User: The target is a GCN5-related N-acetyltransferase from Bacillota: MNENYRIARLNIDSIKKYGALDLVWKIFEEFEAPDYPDEGIEEFRKFLDFETIKQKISRNEMFFWGCFSGDAIVGVIAARQPCHISLLFVNKEHHRRGIGRELFHTVTSFYAAAGIHQEITVHSSPYAVEVYHKLGFVDTDTEQLLNGIRFTPMKYILR

The starting design is a 63-residue minibinder: DDQEVYDEIVAFLKKYNDPDARYLRKLFSKLFLMIGRGDDEKAIEKNKNKAISYYYKLKKERQ

Modelled complex:
């Protein structure tokens, strides 16, 4: 990752201040939503509701980290308990700079230190499968279809 | 701001591995096991406070 970027945990105040959820929605709407059924789009909108996210963070059910270029948030990763990647979104104008890898590495370092987790899981979109493979994820099943949404379940072994 | 304290604990545990640090690791690990299982919220809060309090005790001793 270039020296002009920094990664920091996001709390409720910084998620709001830097528009972290707005960044995620903007990327999803532009690049992923066209391939989703309406129900899937609405499910994702509900998932990104600020009060819902606030409650999950307050209960330690979700952890968020952001990548910043100056004062601008340019990438977001979120994990839910017990150890599942819920979101990994990087502004397309900042792709191929190691941001996704450094966001993910931050998550692996945190969960490895907790000492009880053996793996991190994700449900990858068809497009993101190659990205997760390059991060060291392996498929745990073939691509699934649920309510019109395609995903590949994958895992990453901690250590 | 619990999660910022968790980040401090992680940094501490990467730096130290003496018996007191290992006990802190045990408390921290138990906290995350409880969260992942969906244990009772009051029990989780009690164990969280125990881990955080012990961390601050060790931090103060090592200044």
């Amino acid at each position: 990752m270039n020296e002009n970027y920094r990664i920091a945990r996001l709390n409720i105040d910084s998620i709001k201040k830097y528009g972290a959820l707005d960044l995620v929605w903007k990327i999803f709407e532009e690049f992923e939503a066209p391939d989703y059924p309406d129900e899937g789009i609405e499910e994702f909108r509900k998932f990104l509701d600020f009060e819902t996210i606030k409650q999950k963070i307050s209960r330690n059910e979700m952890f968020f980290w952001g990548c910043f270029s100056g004062d601008a948030i340019v990438g977001v990763i979120a994990a839910r308990q017990p150890c599942h990647i819920s979101l990994l979104f990087v502004n397309k104008e900042h792709h191929r700079r190691g941001i996704g890898r450094e966001l993910f590495h931050t998550v692996t370092s945190f969960y490895a230190a907790a000492g009880i987790h053996q793996e991190i899981t994700v449900h990858s979109s068809p497009y993101a499968v190659e990205v997760y493979h390059k991060l060291g994820f392996v498929d745990t099943d073939t691509e699934q279809l649920l309510n019109g949404i395609r995903f590949t379940p994958m895992k990453y072994i901690l250590r | 701001d619990d999660q910022e304290v968790y980040d401090e604990i992680v940094a501490f545990l990467k730096k130290y591995n003496d018996p007191d640090a290992r006990y802190l690791r045990k408390l921290f690990s138990k906290l995350f096991l409880m969260i992942g299982r969906g244990d009772d919220e009051k029990a989780i809060e009690k164990n969280k406070n125990k881990a955080i309090s012990y961390y601050y005790k060790l931090k103060k001793e090592r200044q």

Where do they meet?

Reply: The target offers a hydrophobic patch around Phe63, Phe110, Ala113 and Ala114, bordered by the polar Arg9, Arg59 and Asn60. The binder covers it with helices 1 and 2, while Glu41 on helix 3 forms a salt bridge with target Arg59. All structures and binding effects here are computed, so experiments might show something different.

User: What happens on mutating the binder's aspartate 2 to glutamate, glutamine 3 to tyrosine and tyrosine 6 to glycine?

Reply: This variant scores far below the starting design, our reference. It has no reliable pose. In the reference, Gln3 hydrogen-bonds to target Arg9 and Asn60, and Tyr6 lies against target Asn60, Phe63 and Phe110. Glycine removes that ring and may loosen helix 1, though no single mutation can be blamed.

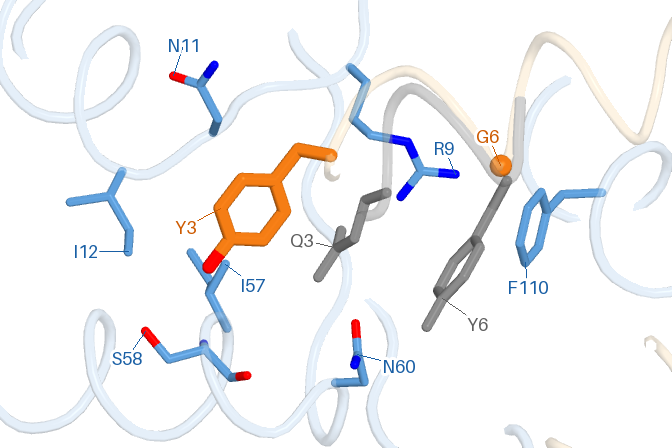
Glutamine 3 to tyrosine and tyrosine 6 to glycine, overlaid on the reference pose, with old side chains gray, new ones orange, and target residues including Arg9, Asn60 and Phe110 blue. Each close-up shows one of several predicted models, with close polar atoms joined by dashes; only those that persist from model to model count as bonds in the text.

User: What about aspartate 2 to proline, glutamate 4 to leucine and aspartate 7 to glutamate?

Reply: Together they are predicted to weaken binding. The binder sits differently: Leu4 reaches target Arg59 and Asn60, Glu7 keeps the salt bridge to target Arg9 and meets Phe110, and Pro2 has no lasting contact. The added contacts apparently do not make up for the shift.

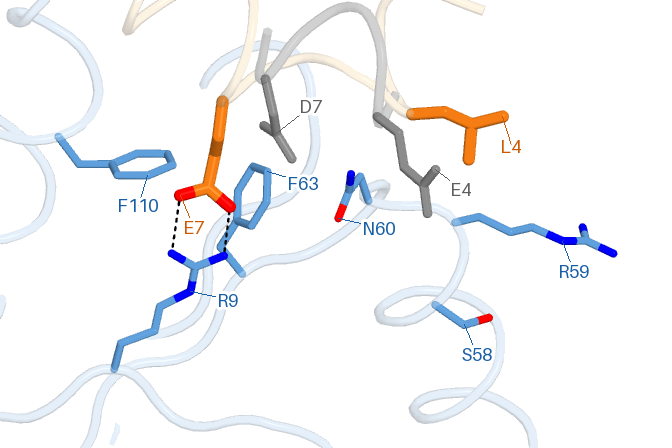
Aspartate 7 to glutamate and glutamate 4 to leucine near target Arg9, Arg59 and Asn60, with the old binder overlaid on the new pose.

User: And aspartate 2 to tryptophan alone?

Reply: It comes out far behind in the prediction. Asp2 only grazes target Asn60, so its contacts hardly explain why the variant cannot be placed reliably. An acidic residue may help stabilize the start of helix 1.

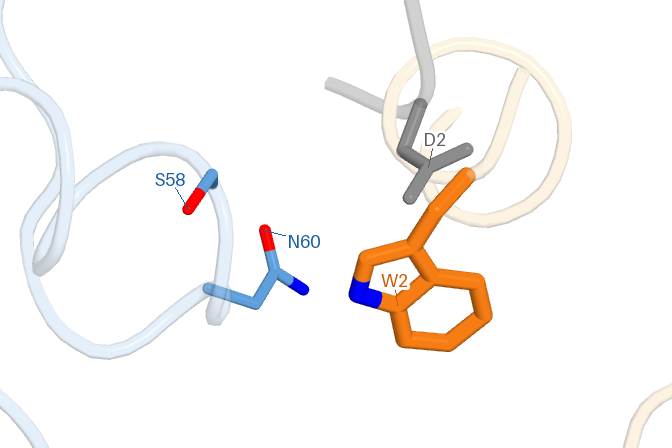
Aspartate 2 to tryptophan, beside target Ser58 and Asn60.

User: How does glutamine 3 to leucine fare?

Reply: It is predicted to strengthen binding and becomes the reference. Leucine gives up glutamine's hydrogen bonds but stays against target Arg9 and Phe63 and adds Asn11, suggesting that nonpolar packing suits this spot. Elsewhere, binder Asp2 and Lys14 gain hydrogen bonds to target Asn60 and Ser109, respectively, and binder Leu13 meets target Ala113.

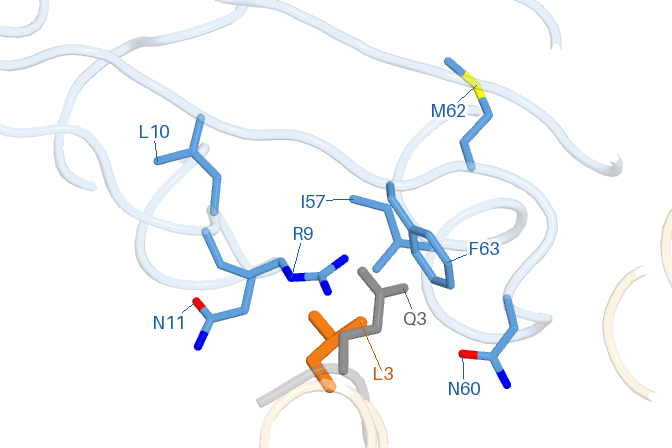
Glutamine 3 to leucine, among target Arg9, Asn11, Asn60 and Phe63.

User: With Leu3 in place, what does glutamate 41 to glutamine do?

Reply: The variant scores far below the new reference. Either residue only brushes target Arg59 here, so direct contact explains little. Losing the negative charge may remove a longer-range attraction, and the contacts just gained by binder Asp2, Leu13 and Lys14 disappear.

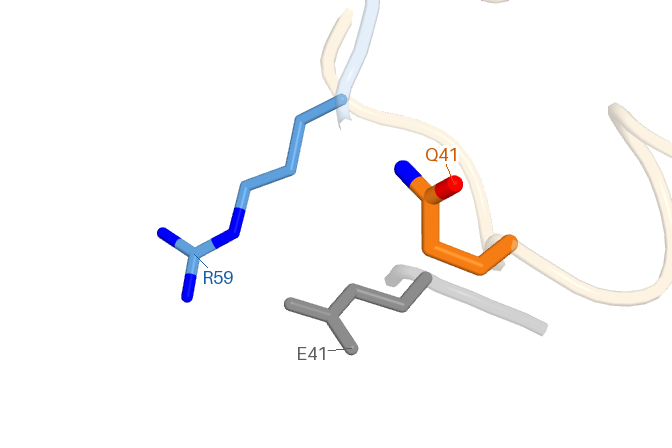
Glutamate 41 to glutamine, near target Arg59.

User: And arginine 25 to glutamine?

Reply: That comes out behind in the prediction. On helix 2, glutamine keeps the hydrogen bond to the backbone of target Ala113 but loses arginine's packing against Ala114 and Gly115. The shorter side chain seems to cover less of the target in this variant.

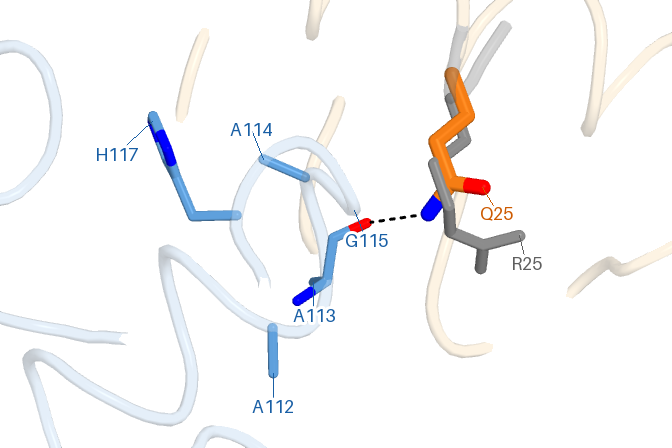
Arginine 25 to glutamine, by target Ala113, Ala114 and Gly115.

User: What if valine 10 to alanine, leucine 31 to tyrosine and phenylalanine 32 to leucine come together?

Reply: They are predicted to weaken binding greatly. Ala10 keeps target Phe110 but loses Ala113, while Tyr31 newly engages target Asn60 and Phe63. Leu32 retains target Phe63 and trades Gln81 for Phe110, Tyr111 and His117. Binder Asp2 and Tyr6 lose their hydrogen bonds to target Asn60, so the combination may disturb how helix 1 sits.

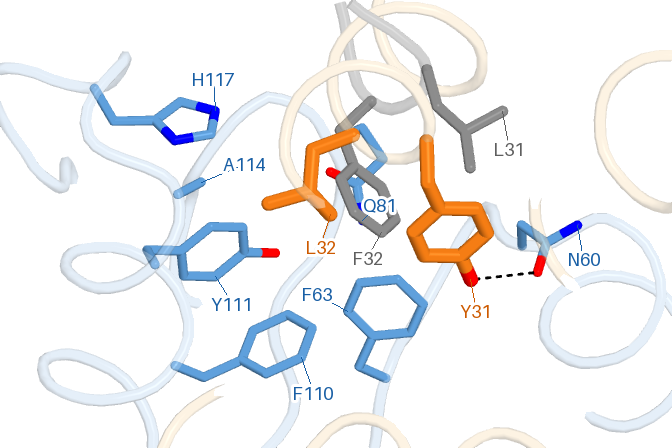
Phenylalanine 32 to leucine and leucine 31 to tyrosine, with target Asn60, Phe63, Phe110 and Tyr111.

User: How about isoleucine 35 to methionine?

Reply: It scores below the reference. Ile35, on helix 2, rests against target Asn60, Glu61 and Gln81, whereas methionine keeps only Asn60. A branched side chain probably fills this space better than a flexible, linear one.

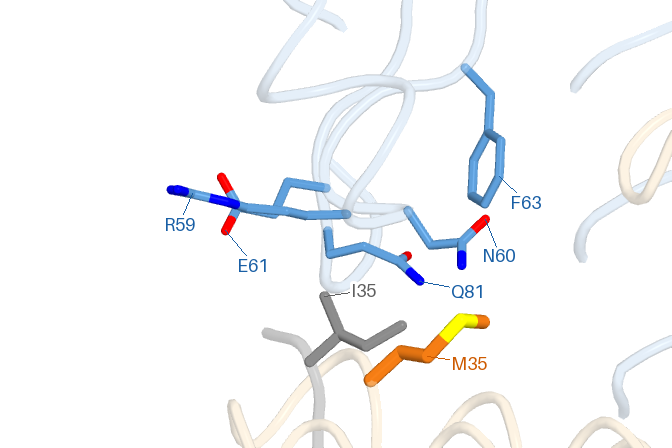
Isoleucine 35 to methionine, near target Asn60, Glu61 and Gln81.

User: What does valine 10 to alanine do by itself?

Reply: The prediction puts it behind the reference. From helix 1, valine spans target Phe110 and Ala113, but alanine reaches only Phe110, likely leaving the hydrophobic patch less well covered.

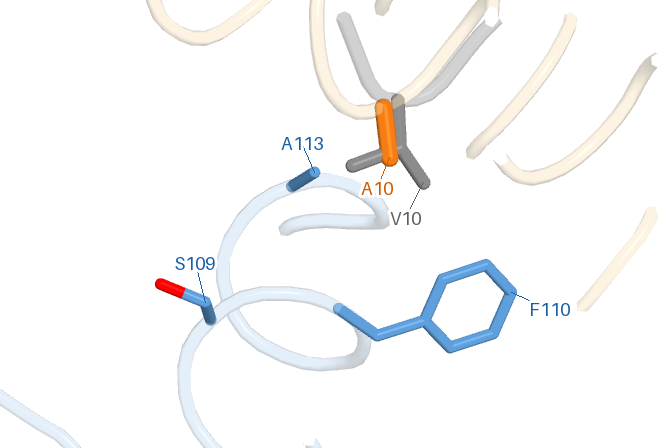
Valine 10 to alanine, facing target Ser109, Phe110 and Ala113.

User: And leucine 3 to glutamate, lysine 14 to isoleucine and arginine 25 to lysine?

Reply: This variant scores far below the reference, and its placement is uncertain. It puts a charge where Leu3 meets target Phe63, removes the group that hydrogen-bonds to target Ser109, and alters the one that bonds to the Ala113 backbone. Any of these could contribute.

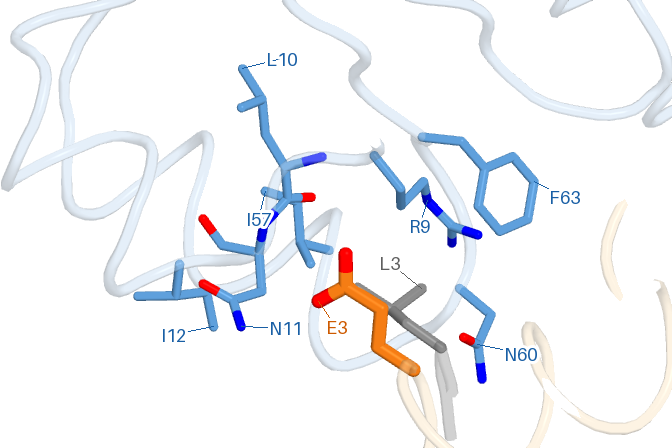
Leucine 3 to glutamate, among target Arg9, Asn11 and Phe63.

User: What about leucine 31 to tyrosine on its own?

Reply: Binding is predicted to weaken sharply. Leu31 has no persistent target contact, while tyrosine hydrogen-bonds to target Asn60 and leans on Phe63. However, binder Asp2 and Tyr6 lose their bonds to that asparagine, and binder Leu3 loses that phenylalanine. The new ring appears to compete with helix 1 for the same partners.

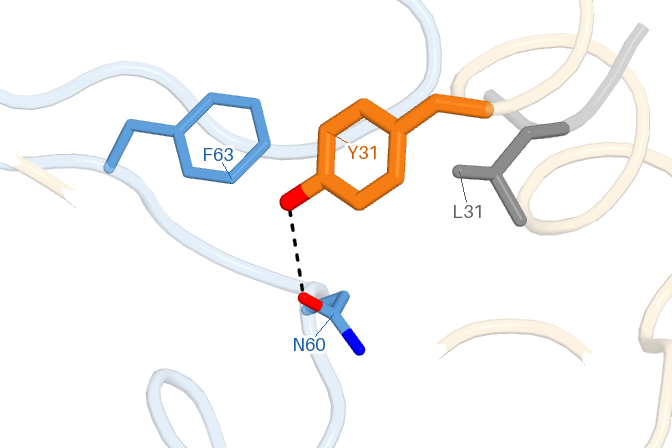
Leucine 31 to tyrosine, beside target Asn60 and Phe63.

User: How does leucine 13 to lysine do?

Reply: It lands far behind in the prediction, with no dependable pose. Leu13, on helix 1, touches target Ala113, a small nonpolar residue that would offer little to a charged group.

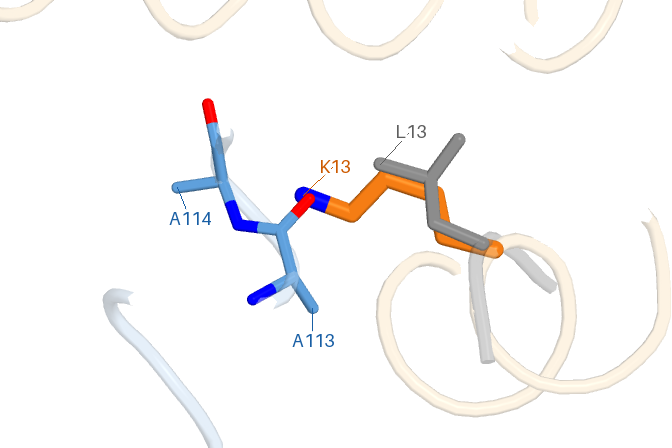
Leucine 13 to lysine, overlaid on the reference pose near target Ala113 and Ala114.

User: And phenylalanine 28 to valine?

Reply: That is predicted to weaken binding greatly. The Phe28 ring extends from helix 2 to target Phe110 and Ala114. Valine is probably too short to do the same, though there is no trustworthy pose to check.

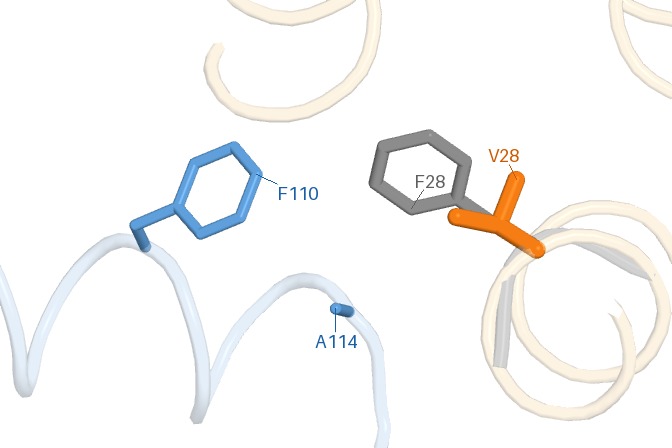
Phenylalanine 28 to valine, overlaid on the reference pose by target Phe110 and Ala114.

User: What about leucine 13 to tyrosine?

Reply: It scores far below the reference, again without a settled pose. Given the lysine result, the spot beside target Ala113 seems to favor a medium-sized nonpolar side chain, which may also support the binder's own fold.

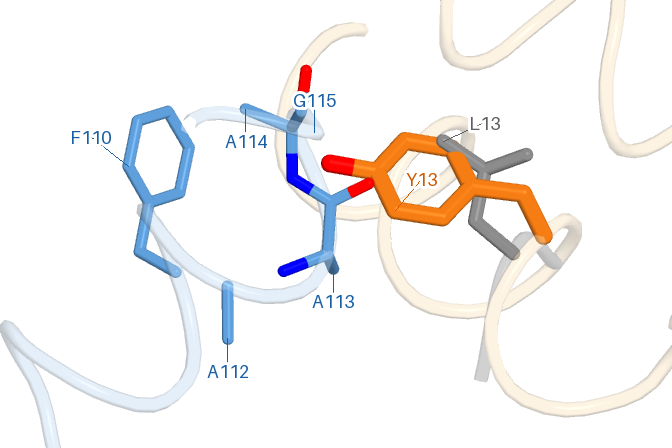
Leucine 13 to tyrosine, overlaid on the reference pose near target Phe110, Ala113 and Ala114.

User: What comes of aspartate 1 to tyrosine, leucine 3 to aspartate and valine 10 to serine?

Reply: The combination comes out far behind in the prediction and cannot be positioned with confidence. Asp1, at the binder's tip, only skims target Asn11. Leu3 and Val10 cover target Phe63 and Phe110, so making both polar is a plausible cause, but the effects are not separated.

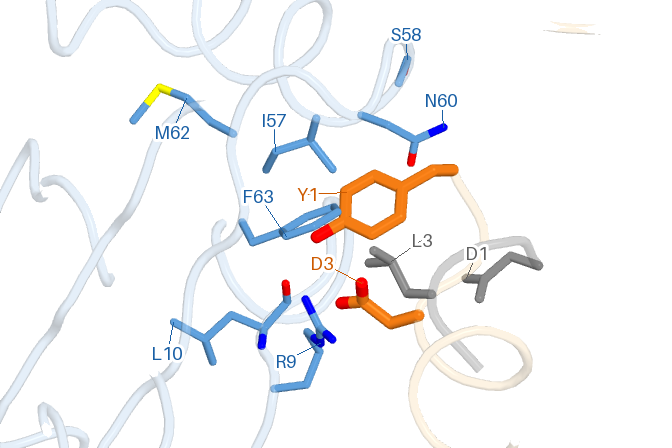
Leucine 3 to aspartate and aspartate 1 to tyrosine, overlaid on the reference pose near target Arg9, Asn60 and Phe63.

User: And valine 10 to isoleucine?

Reply: It is predicted to weaken binding sharply, and no reliable pose emerges. Isoleucine adds just one carbon where valine meets target Phe110 and Ala113. Since alanine also falls behind, this looks like a snug fit that tolerates extra bulk less than a gap.

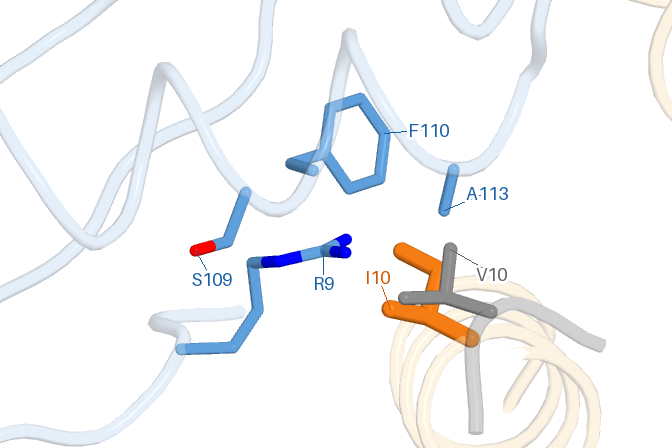
Valine 10 to isoleucine, with target Arg9, Ser109, Phe110 and Ala113.

User: What about arginine 25 to glutamine, phenylalanine 32 to leucine and leucine 33 to glutamate?

Reply: This variant comes out far ahead in the prediction and becomes the reference. Leu32 keeps target Phe63 and exchanges Gln81 for the more hydrophobic Tyr111 and Ile116. Gln25 preserves arginine's contacts with target Ala113, Ala114 and Gly115. Glu33 lightly touches target Pro82, Ile116 and Gln118, where leucine has no steady partner, and binder Glu41 regains its salt bridge to target Arg59.

A better fit at position 32 is plausible but not isolated. Gln25 alone scores lower, and Leu32 otherwise appears only with two mutations that each fall behind separately, so the credit belongs to the combination.

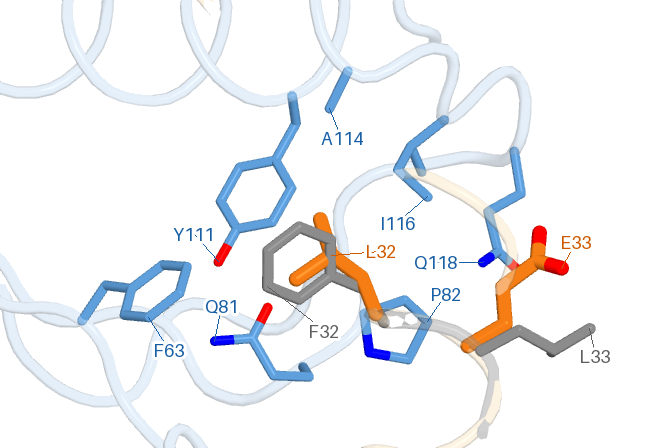
Phenylalanine 32 to leucine and leucine 33 to glutamate, with target Phe63, Gln81, Tyr111 and Ile116.

User: Which design is best overall?

Reply: That one, which scores far above the start and has a confidently predicted interface. It carries glutamine 3 to leucine, arginine 25 to glutamine, phenylalanine 32 to leucine and leucine 33 to glutamate.

Its sequence is: DDLEVYDEIVAFLKKYNDPDARYLQKLFSKLLEMIGRGDDEKAIEKNKNKAISYYYKLKKERQ

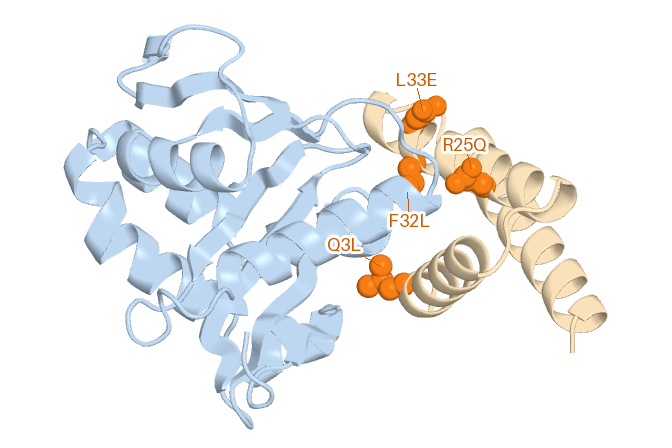
The final complex, with the target pale blue, the binder pale orange and side chains that differ from the start as orange spheres.

User: So what does this target want from a binder?

Reply: The predictions favor closely sized hydrophobic side chains at the center. Binder Leu3, Tyr6 and Leu32 gather around target Phe63, while binder Val10 and the large ring of Phe28 cover target Phe110. Leucine is preferred at binder position 13, and branched isoleucine at 35.

Around this core, they favor polar partners: binder Asp7 and Glu41 opposite target Arg9 and Arg59, and hydrogen bonds from Asp2 and Tyr6 to target Asn60, Lys14 to target Ser109, and Gln25 to the target's Ala113 backbone. Binder Gln25, Leu32 and Glu33 are supported only as a set.

On the binder, the predictions argue against resizing Val10, shrinking Phe28, neutralizing Glu41, or placing a bulky ring at position 2, 13 or 31. As Tyr31 suggests, a new contact can cost more than it adds when it displaces existing ones.